Q: The target is a UBC core domain-containing protein from Protostomia: MSGIALGRLAEERKAWRKDHPFGFVARPTKNPDGTLNLLNWECAIPGKKGTPWEGGLYKLRMLFKEDYPSSPPKCKYIITKLFA

The starting minibinder is: SKKLKKKMDMIFMIIDIFKKVFGGNKEDKDEIADMLEDLKEAIGNDDEFEKEYKKYYKKYRKKFPGKSMLVDIIMNQLKQMLQDYKKEIKKNQ

Co-folded model of the target and the binder:
């Protein structure tokens, strides 16, 4: 049910805003009317220090289904430049 | 191939991050490495790959319930990189 998924993702957003690992990004996108789209998130994983990926981000778009958390989100993979 | 090596290097980078975030001991880190090998073995069959992916997704969501969003982020990135690697293998045939 969409209400269960949205309720869970609202809780996930609250927990993320309170505490998360440094450099990681996770935030809902906005609908055209300016409200949050809790089923569509912009996310990023920081590149590891001491590797060719340092200073870069692994960006991804996560698309959550109405039955979340029963099914995993799908990913629209967006590669940004990973090197300085 | 140069492109295949680069893509596999990126996959190992994500596995290292996975180990840093979720690998509290040597055994947990070994399990994460085993997951990569299982997913690589299944990569040639979409149904088998999806089955293995969902198995590990459920495992880590259950094991780390306080880190659900991190599991989602890191597992999805790994899945996407593996599927991108498969696509590159097919291009080189």

A: All structures and binding outcomes here are computed, not measured.

Q: The first step is M69V+Q80V. Binder Met69 touches target Glu12, Trp16, Trp41 and Phe64; binder Gln80 touches target Cys75 and Tyr77. Is affinity expected to increase?

A: No, a decrease is expected, so the start remains the reference. No reliable pose emerges to explain why.

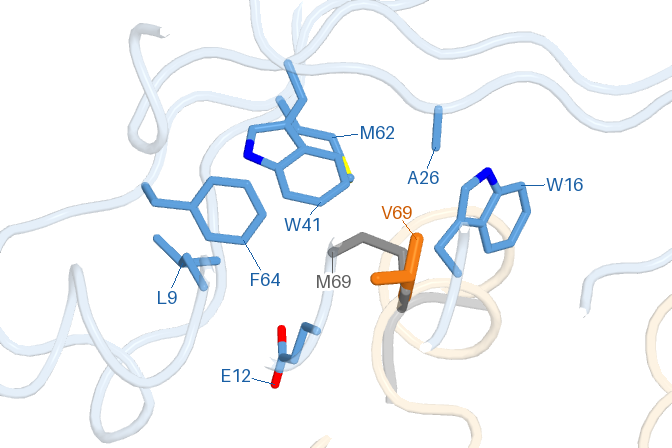
M69V near target Trp16 and Trp41, with the old side chain gray, the new orange and target residues blue. The close-ups each come from a single predicted structure, whose polar contacts are dashed; the text goes by what most predictions agree on, which may be fewer bonds.

Q: I'm considering ordering N76G+Q80L, on helix 4. Binder Asn76 hydrogen-bonds to target Pro73's backbone and, like Gln80, touches target Cys75. Better or worse?

A: Far better, by prediction; this becomes the reference. Leu80 lies against target Cys75, Lys76 and Tyr77, while Gly76 makes little contact. Leucine probably suits this largely nonpolar patch, though either mutation could be responsible.

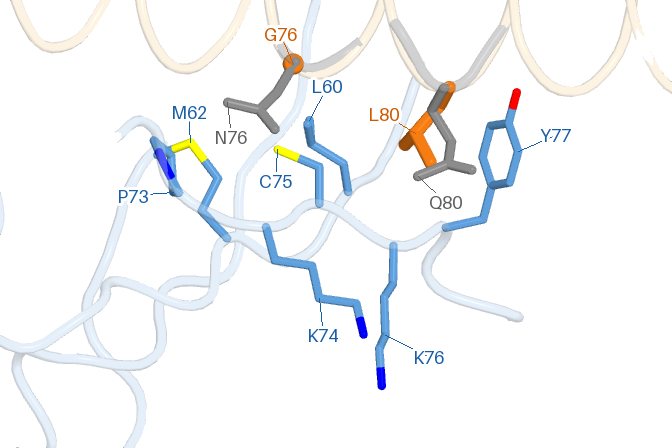
N76G+Q80L near target Cys75, Lys76 and Tyr77.

Q: Is binding preserved in K54L+Y57Q+I73V+L80I? The first two positions touch target Pro72, Ile73 reaches target Trp16, and Leu80 meets target Lys76.

A: No, predicted binding falls sharply. Gln57 loses target Ser71 and Pro73, Val73 loses Trp16, and Ile80 trades Lys76 for target Leu60. Thinner packing is a likely cause.

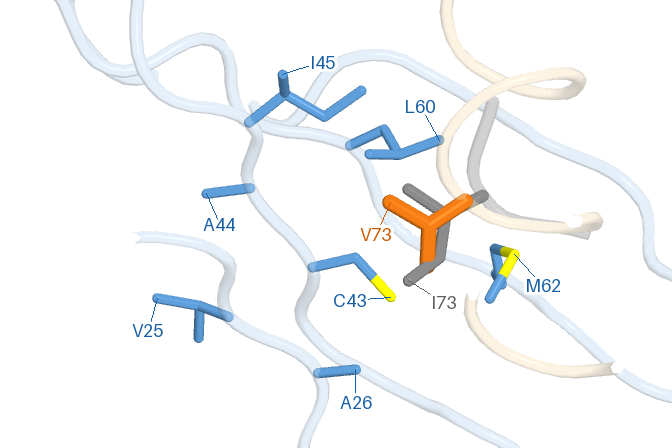
I73V near target Cys43, Ile45 and Met62.

Q: Does M10Q+D72N+Q77M lose affinity? The old residues touch target Trp53, Tyr68 and Ile45, respectively.

A: No, it gains predicted affinity and becomes the reference. Those contacts persist, while Asn72 adds target Phe64 and Met77 adds target Leu60 and Tyr77. Fuller hydrophobic coverage may explain it.

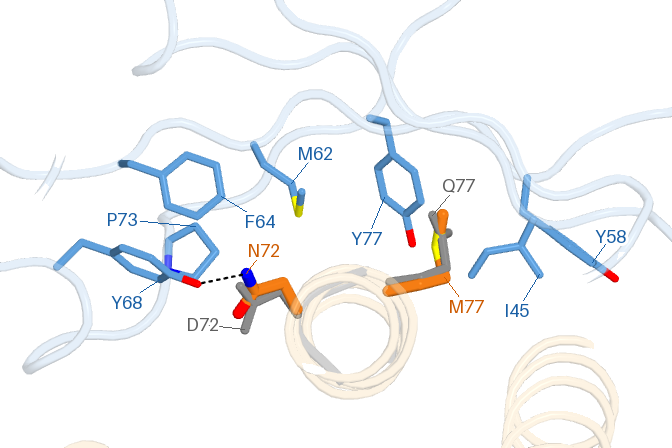
D72N+Q77M near target Ile45, Phe64 and Tyr77.

Q: Does I17F+V21A+Y57K+M81L make a stronger partner? In order, these positions contact target Ile45, Phe24 (lightly), Pro73 and Tyr58.

A: No, a much weaker one is predicted. Phe17 gains contacts, but the other three lose those partners, which may outweigh the gain.

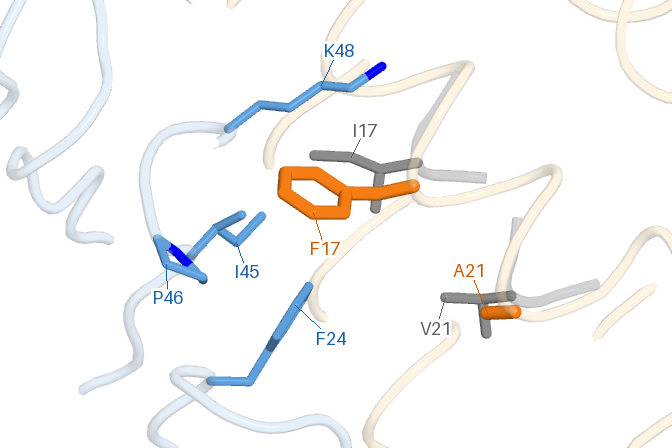
I17F+V21A near target Phe24 and Ile45.

Q: Is Y57D+I74V+G76I+M77V expected to raise affinity? The old residues meet target Pro73, Phe24, Cys75 (faintly) and Leu60, respectively.

A: No, a large decrease is expected. Asp57 loses Pro73, Val74 only grazes Phe24, and Val77 loses target Leu60 and Tyr77. Ile76 adds contacts, apparently without making up for the shorter side chains.

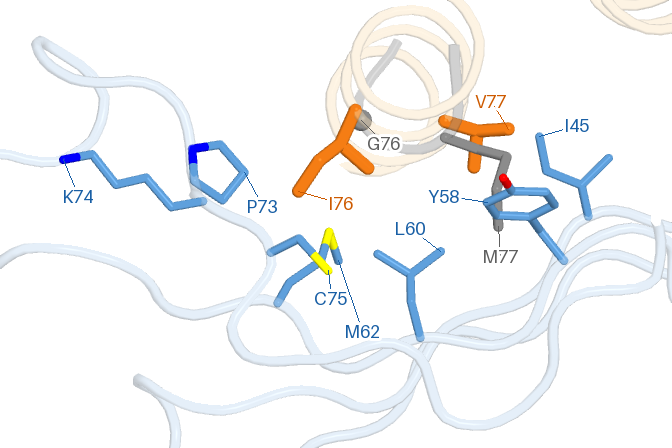
G76I+M77V near target Ile45, Leu60 and Cys75.

Q: Would D16P+D84T bind better or worse? Binder Asp16 brushes target Lys48, and Asp84 hydrogen-bonds to target Tyr77.

A: Worse; modelled binding drops. Pro16 has no lasting contact and Thr84 loses the hydrogen bond. Proline may also distort helix 1.

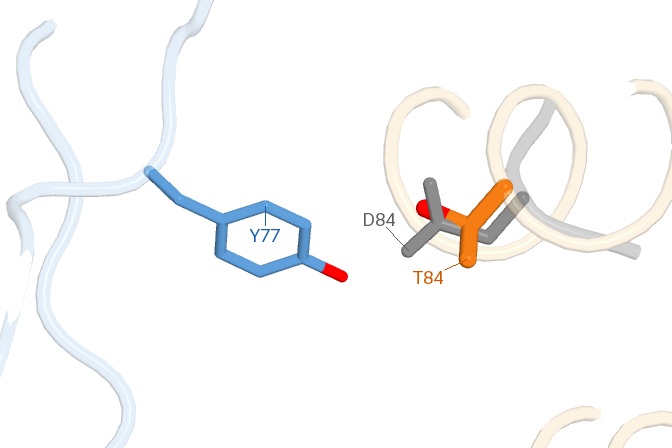
D84T beside target Tyr77.

Q: Is binding preserved in K6E+K20D+M69I+I73M? Neither lysine has a steady partner, while binder Met69 and Ile73 both touch target Trp16.

A: Preserved and improved, in the prediction, making this the reference. Asp20 forms a salt bridge with target Lys48, and Met73 adds target Phe24. Ile69 trades target Phe64 for Glu12; Glu6 grazes target Trp53. Charge pairing and methionine's reach plausibly help, though neither is isolated.

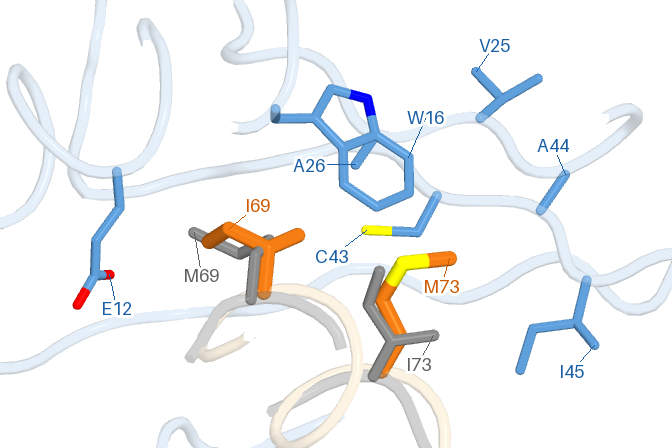
M69I+I73M near target Trp16, Cys43 and Ile45.

Q: Does Q10Y+D84M lose affinity? Binder Gln10 and Asp84 hydrogen-bond to target Tyr58 and Tyr77, respectively.

A: Yes, a loss is predicted. Both bonds disappear, and binder Met13 loses the target loop around Lys48. The bulky Tyr10, still against target Trp53, may shift helix 1.

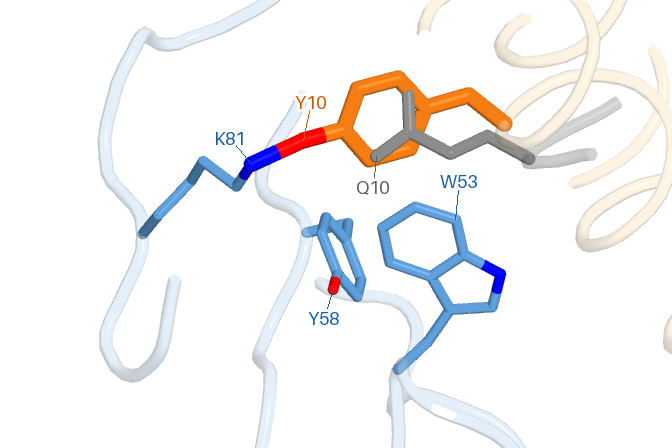
Q10Y near target Trp53 and Tyr58.

Q: Could you check whether D16E+P65T+I69V+L80A gives a stronger partner? Binder Pro65 has no stable contact; the others touch target Lys48, Trp16 and the Cys75–Tyr77 strand, respectively.

A: A weaker one is predicted. Val69 keeps its partners, Glu16 loosens and Thr65 stays uninvolved. Ala80 retains only target Tyr77, so it is probably too small.

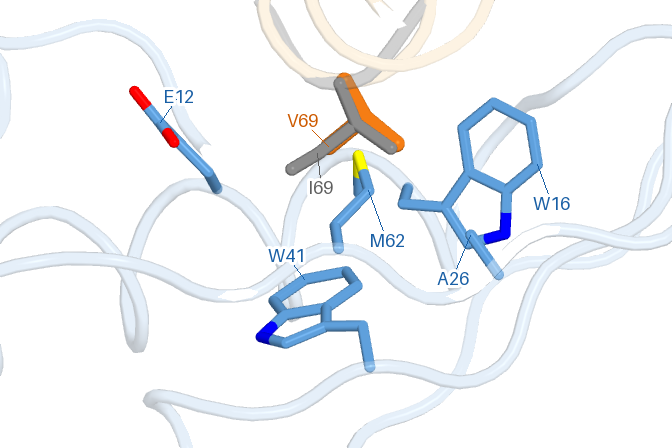
I69V near target Glu12, Trp16 and Trp41.

Q: Should Q10L+Y57F increase affinity? Binder Gln10 contacts target Trp53 and Tyr58; Tyr57 rests on target Pro72 and Pro73.

A: No change is expected, and the reference stays. Leu10 replaces the Tyr58 hydrogen bond with packing. Phe57 keeps both prolines, suggesting the ring matters more than the hydroxyl.

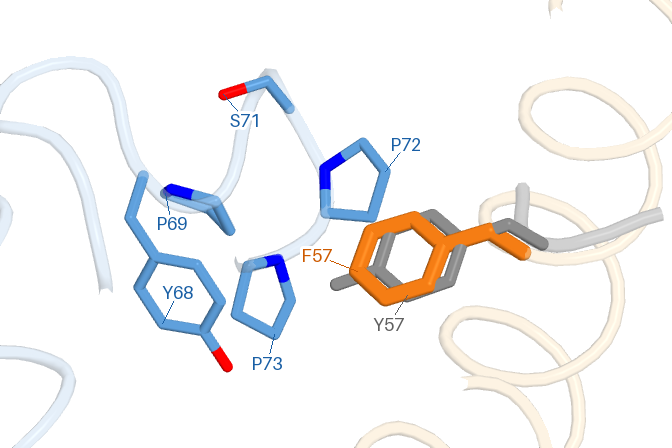
Y57F beside target Pro72 and Pro73.

Q: Is Y57F+L70V+L80R better or worse to order? Tyr57 covers those prolines, Leu70 touches target Trp16, Pro21 and Phe24, and Leu80 spans target Cys75–Tyr77.

A: Worse, by prediction. Phe57 and Val70 keep their partners, but Arg80 keeps only Tyr77. A charged side chain may fit poorly there, though the smaller Val70 could contribute.

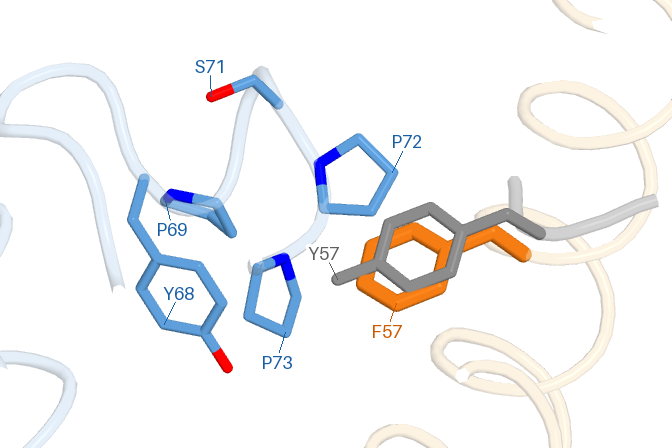
Y57F near target Tyr68, Pro72 and Pro73.

Q: Does Q10L+N72D+D84N preserve binding? The old residues hydrogen-bond to target Tyr58, Tyr68 and Tyr77, respectively.

A: Yes, predicted binding is essentially preserved; the reference stays. Asp72 keeps its bond and Leu10 lies against Tyr58. Asn84 scarcely reaches Tyr77, but a new hydrogen bond from binder Met81's backbone may compensate.

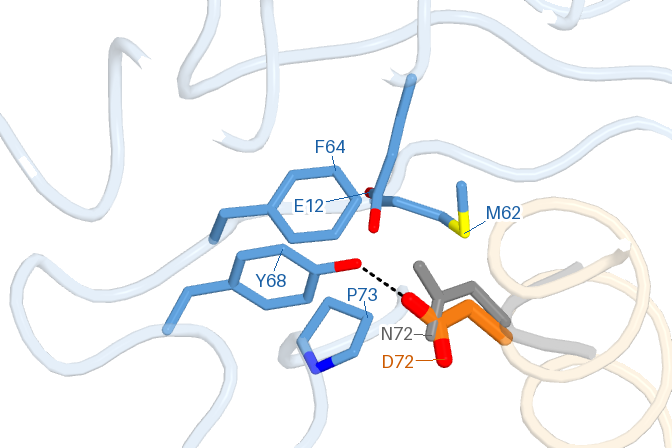
N72D near target Phe64 and Tyr68.

Q: Does L70Q+G76I+M81S lose affinity? Binder Leu70 touches target Phe24, Gly76 skims target Leu60, and Met81 meets target Tyr58.

A: Yes, computed affinity falls. Ile76 adds contacts, but Gln70 loses Phe24 and Ser81 disengages. Polar side chains probably suit these aromatic surfaces less well, and Ile76 might crowd its site.

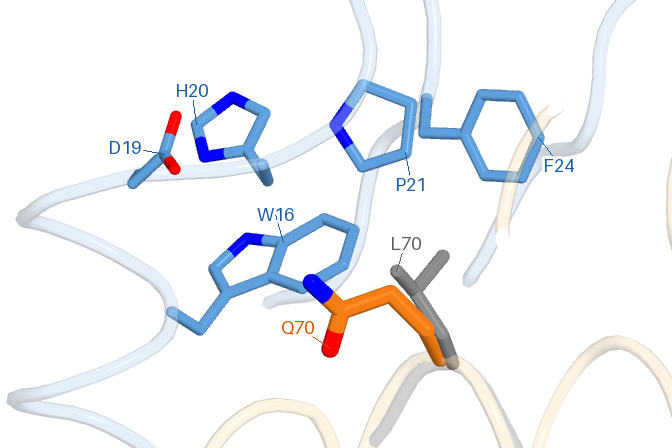
L70Q near target Trp16, Pro21 and Phe24.

Q: Is D20K+S68A+L80Q a stronger partner? Binder Asp20 pairs with target Lys48, Ser68 hydrogen-bonds to target Glu12, and Leu80 covers target Cys75–Tyr77.

A: No, it is predicted to be far weaker. The salt bridge and hydrogen bond vanish, and Gln80 holds only Tyr77. Each loss could contribute, and Lys20 may also repel target Lys48.

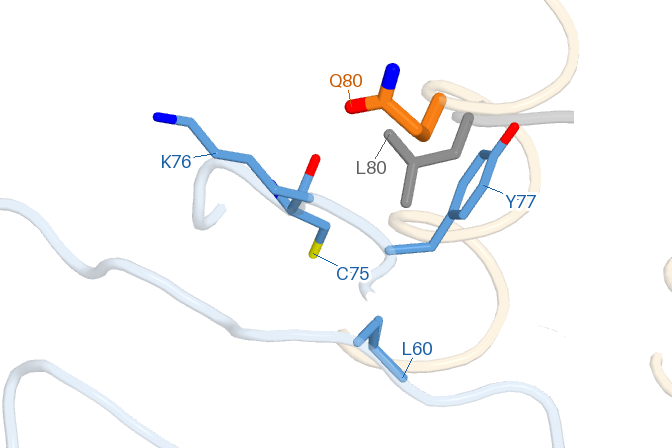
L80Q near target Cys75 and Tyr77.

Q: Is Q10L+I17V+Y53L+M81L expected to increase affinity? Binder Gln10 and Met81 contact target Tyr58, Ile17 touches target Phe24, Ile45 and Lys48, and Tyr53 meets target Pro72.

A: No change is expected, so the reference holds. Leu10 touches target Trp53, Val17 keeps only Phe24, Leu53 loses contact and Leu81 moves to target Tyr77. The lost contacts seem dispensable, or are offset by a new hydrogen bond from binder Leu80's backbone to Tyr77.

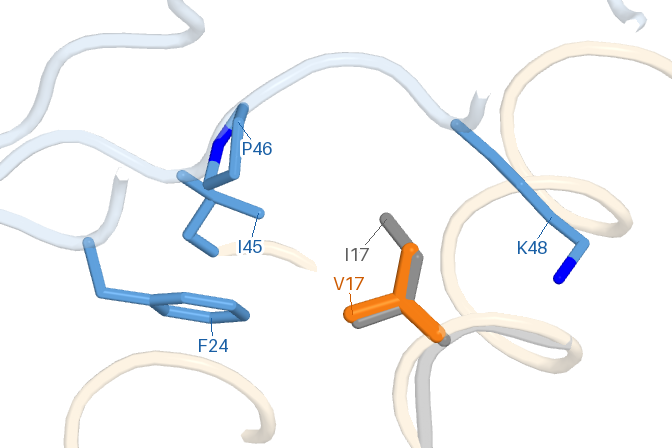
I17V near target Phe24, Ile45 and Lys48.

Q: Would I69Y+M77V bind better or worse? Binder Ile69 sits against target Glu12, Trp16 and Trp41; Met77 against target Ile45, Tyr58, Leu60 and Tyr77.

A: Far worse, as modelled. Tyr69 leaves Glu12 and Trp41 for target Ala15, His20 and the Asp19 backbone, while Val77 keeps only Ile45. Tyrosine may be too bulky for its site, and valine too short.

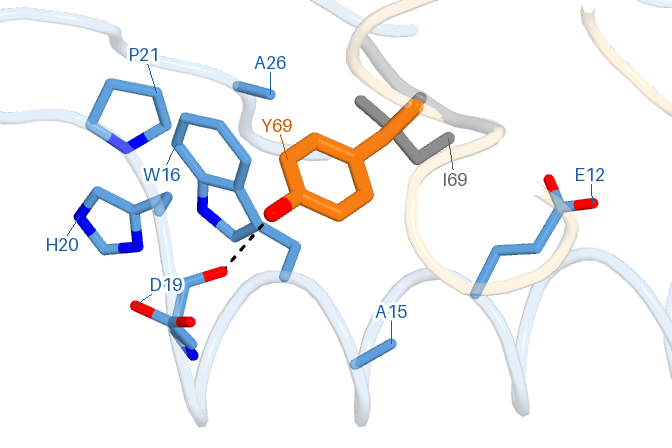
I69Y near target Trp16, Asp19 and His20.

Q: Is binding preserved in D16Q+L80F? Binder Asp16 touches target Lys48, and Leu80 lies along target Cys75–Tyr77.

A: No, predicted binding is reduced. Gln16 keeps Lys48, but Phe80 only skims the strand and binder Asp84 loses Tyr77. The rigid ring probably fits less snugly than leucine.

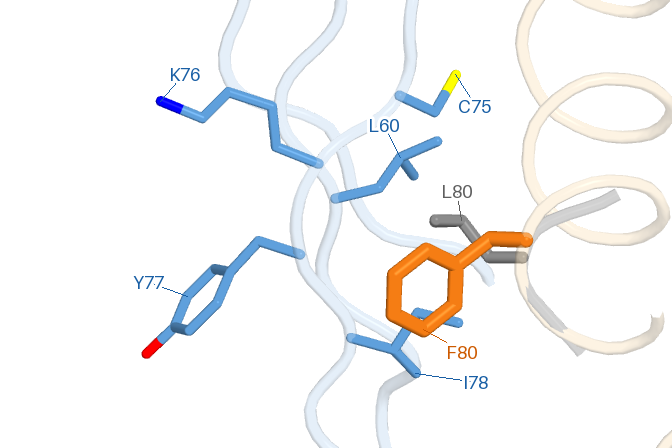
L80F near target Cys75, Lys76 and Tyr77.

Q: Which design is best overall?

A: The one carrying N76G+Q80L, M10Q+D72N+Q77M and K6E+K20D+M69I+I73M, predicted to bind far better than the start: SKKLKEKMDQIFMIIDIFKDVFGGNKEDKDEIADMLEDLKEAIGNDDEFEKEYKKYYKKYRKKFPGKSILVNMIMGMLKLMLQDYKKEIKKNQ

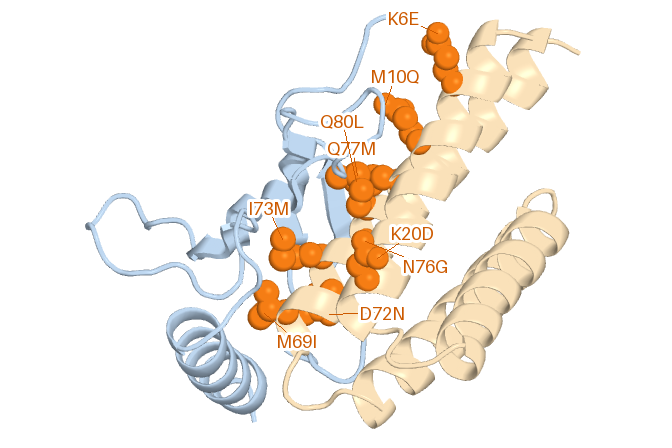
The final complex, with the target pale blue, the binder pale orange and changed side chains as orange spheres.

Q: What does this target want from a binder?

A: Mutations come in groups, so individual preferences are inferences. The predictions favor a nonpolar face on binder helix 4: Ile69, Leu70 and Met73 around target Trp16, a long Met77 reaching target Leu60, and Leu80 along target Cys75–Tyr77, with glycine at 76.

Around that core, they favor an aromatic ring at binder 57 for target Pro72 and Pro73, Asn or Asp at 72 for target Tyr68, serine at 68 for target Glu12, and aspartate at 20 for target Lys48. Binder position 10 accepts glutamine or leucine.

They disfavor designs with tyrosine at 69, isoleucine at 76, valine at 77, polar replacements at 70, nonaromatic polar residues at 57, or any tried replacement for Leu80.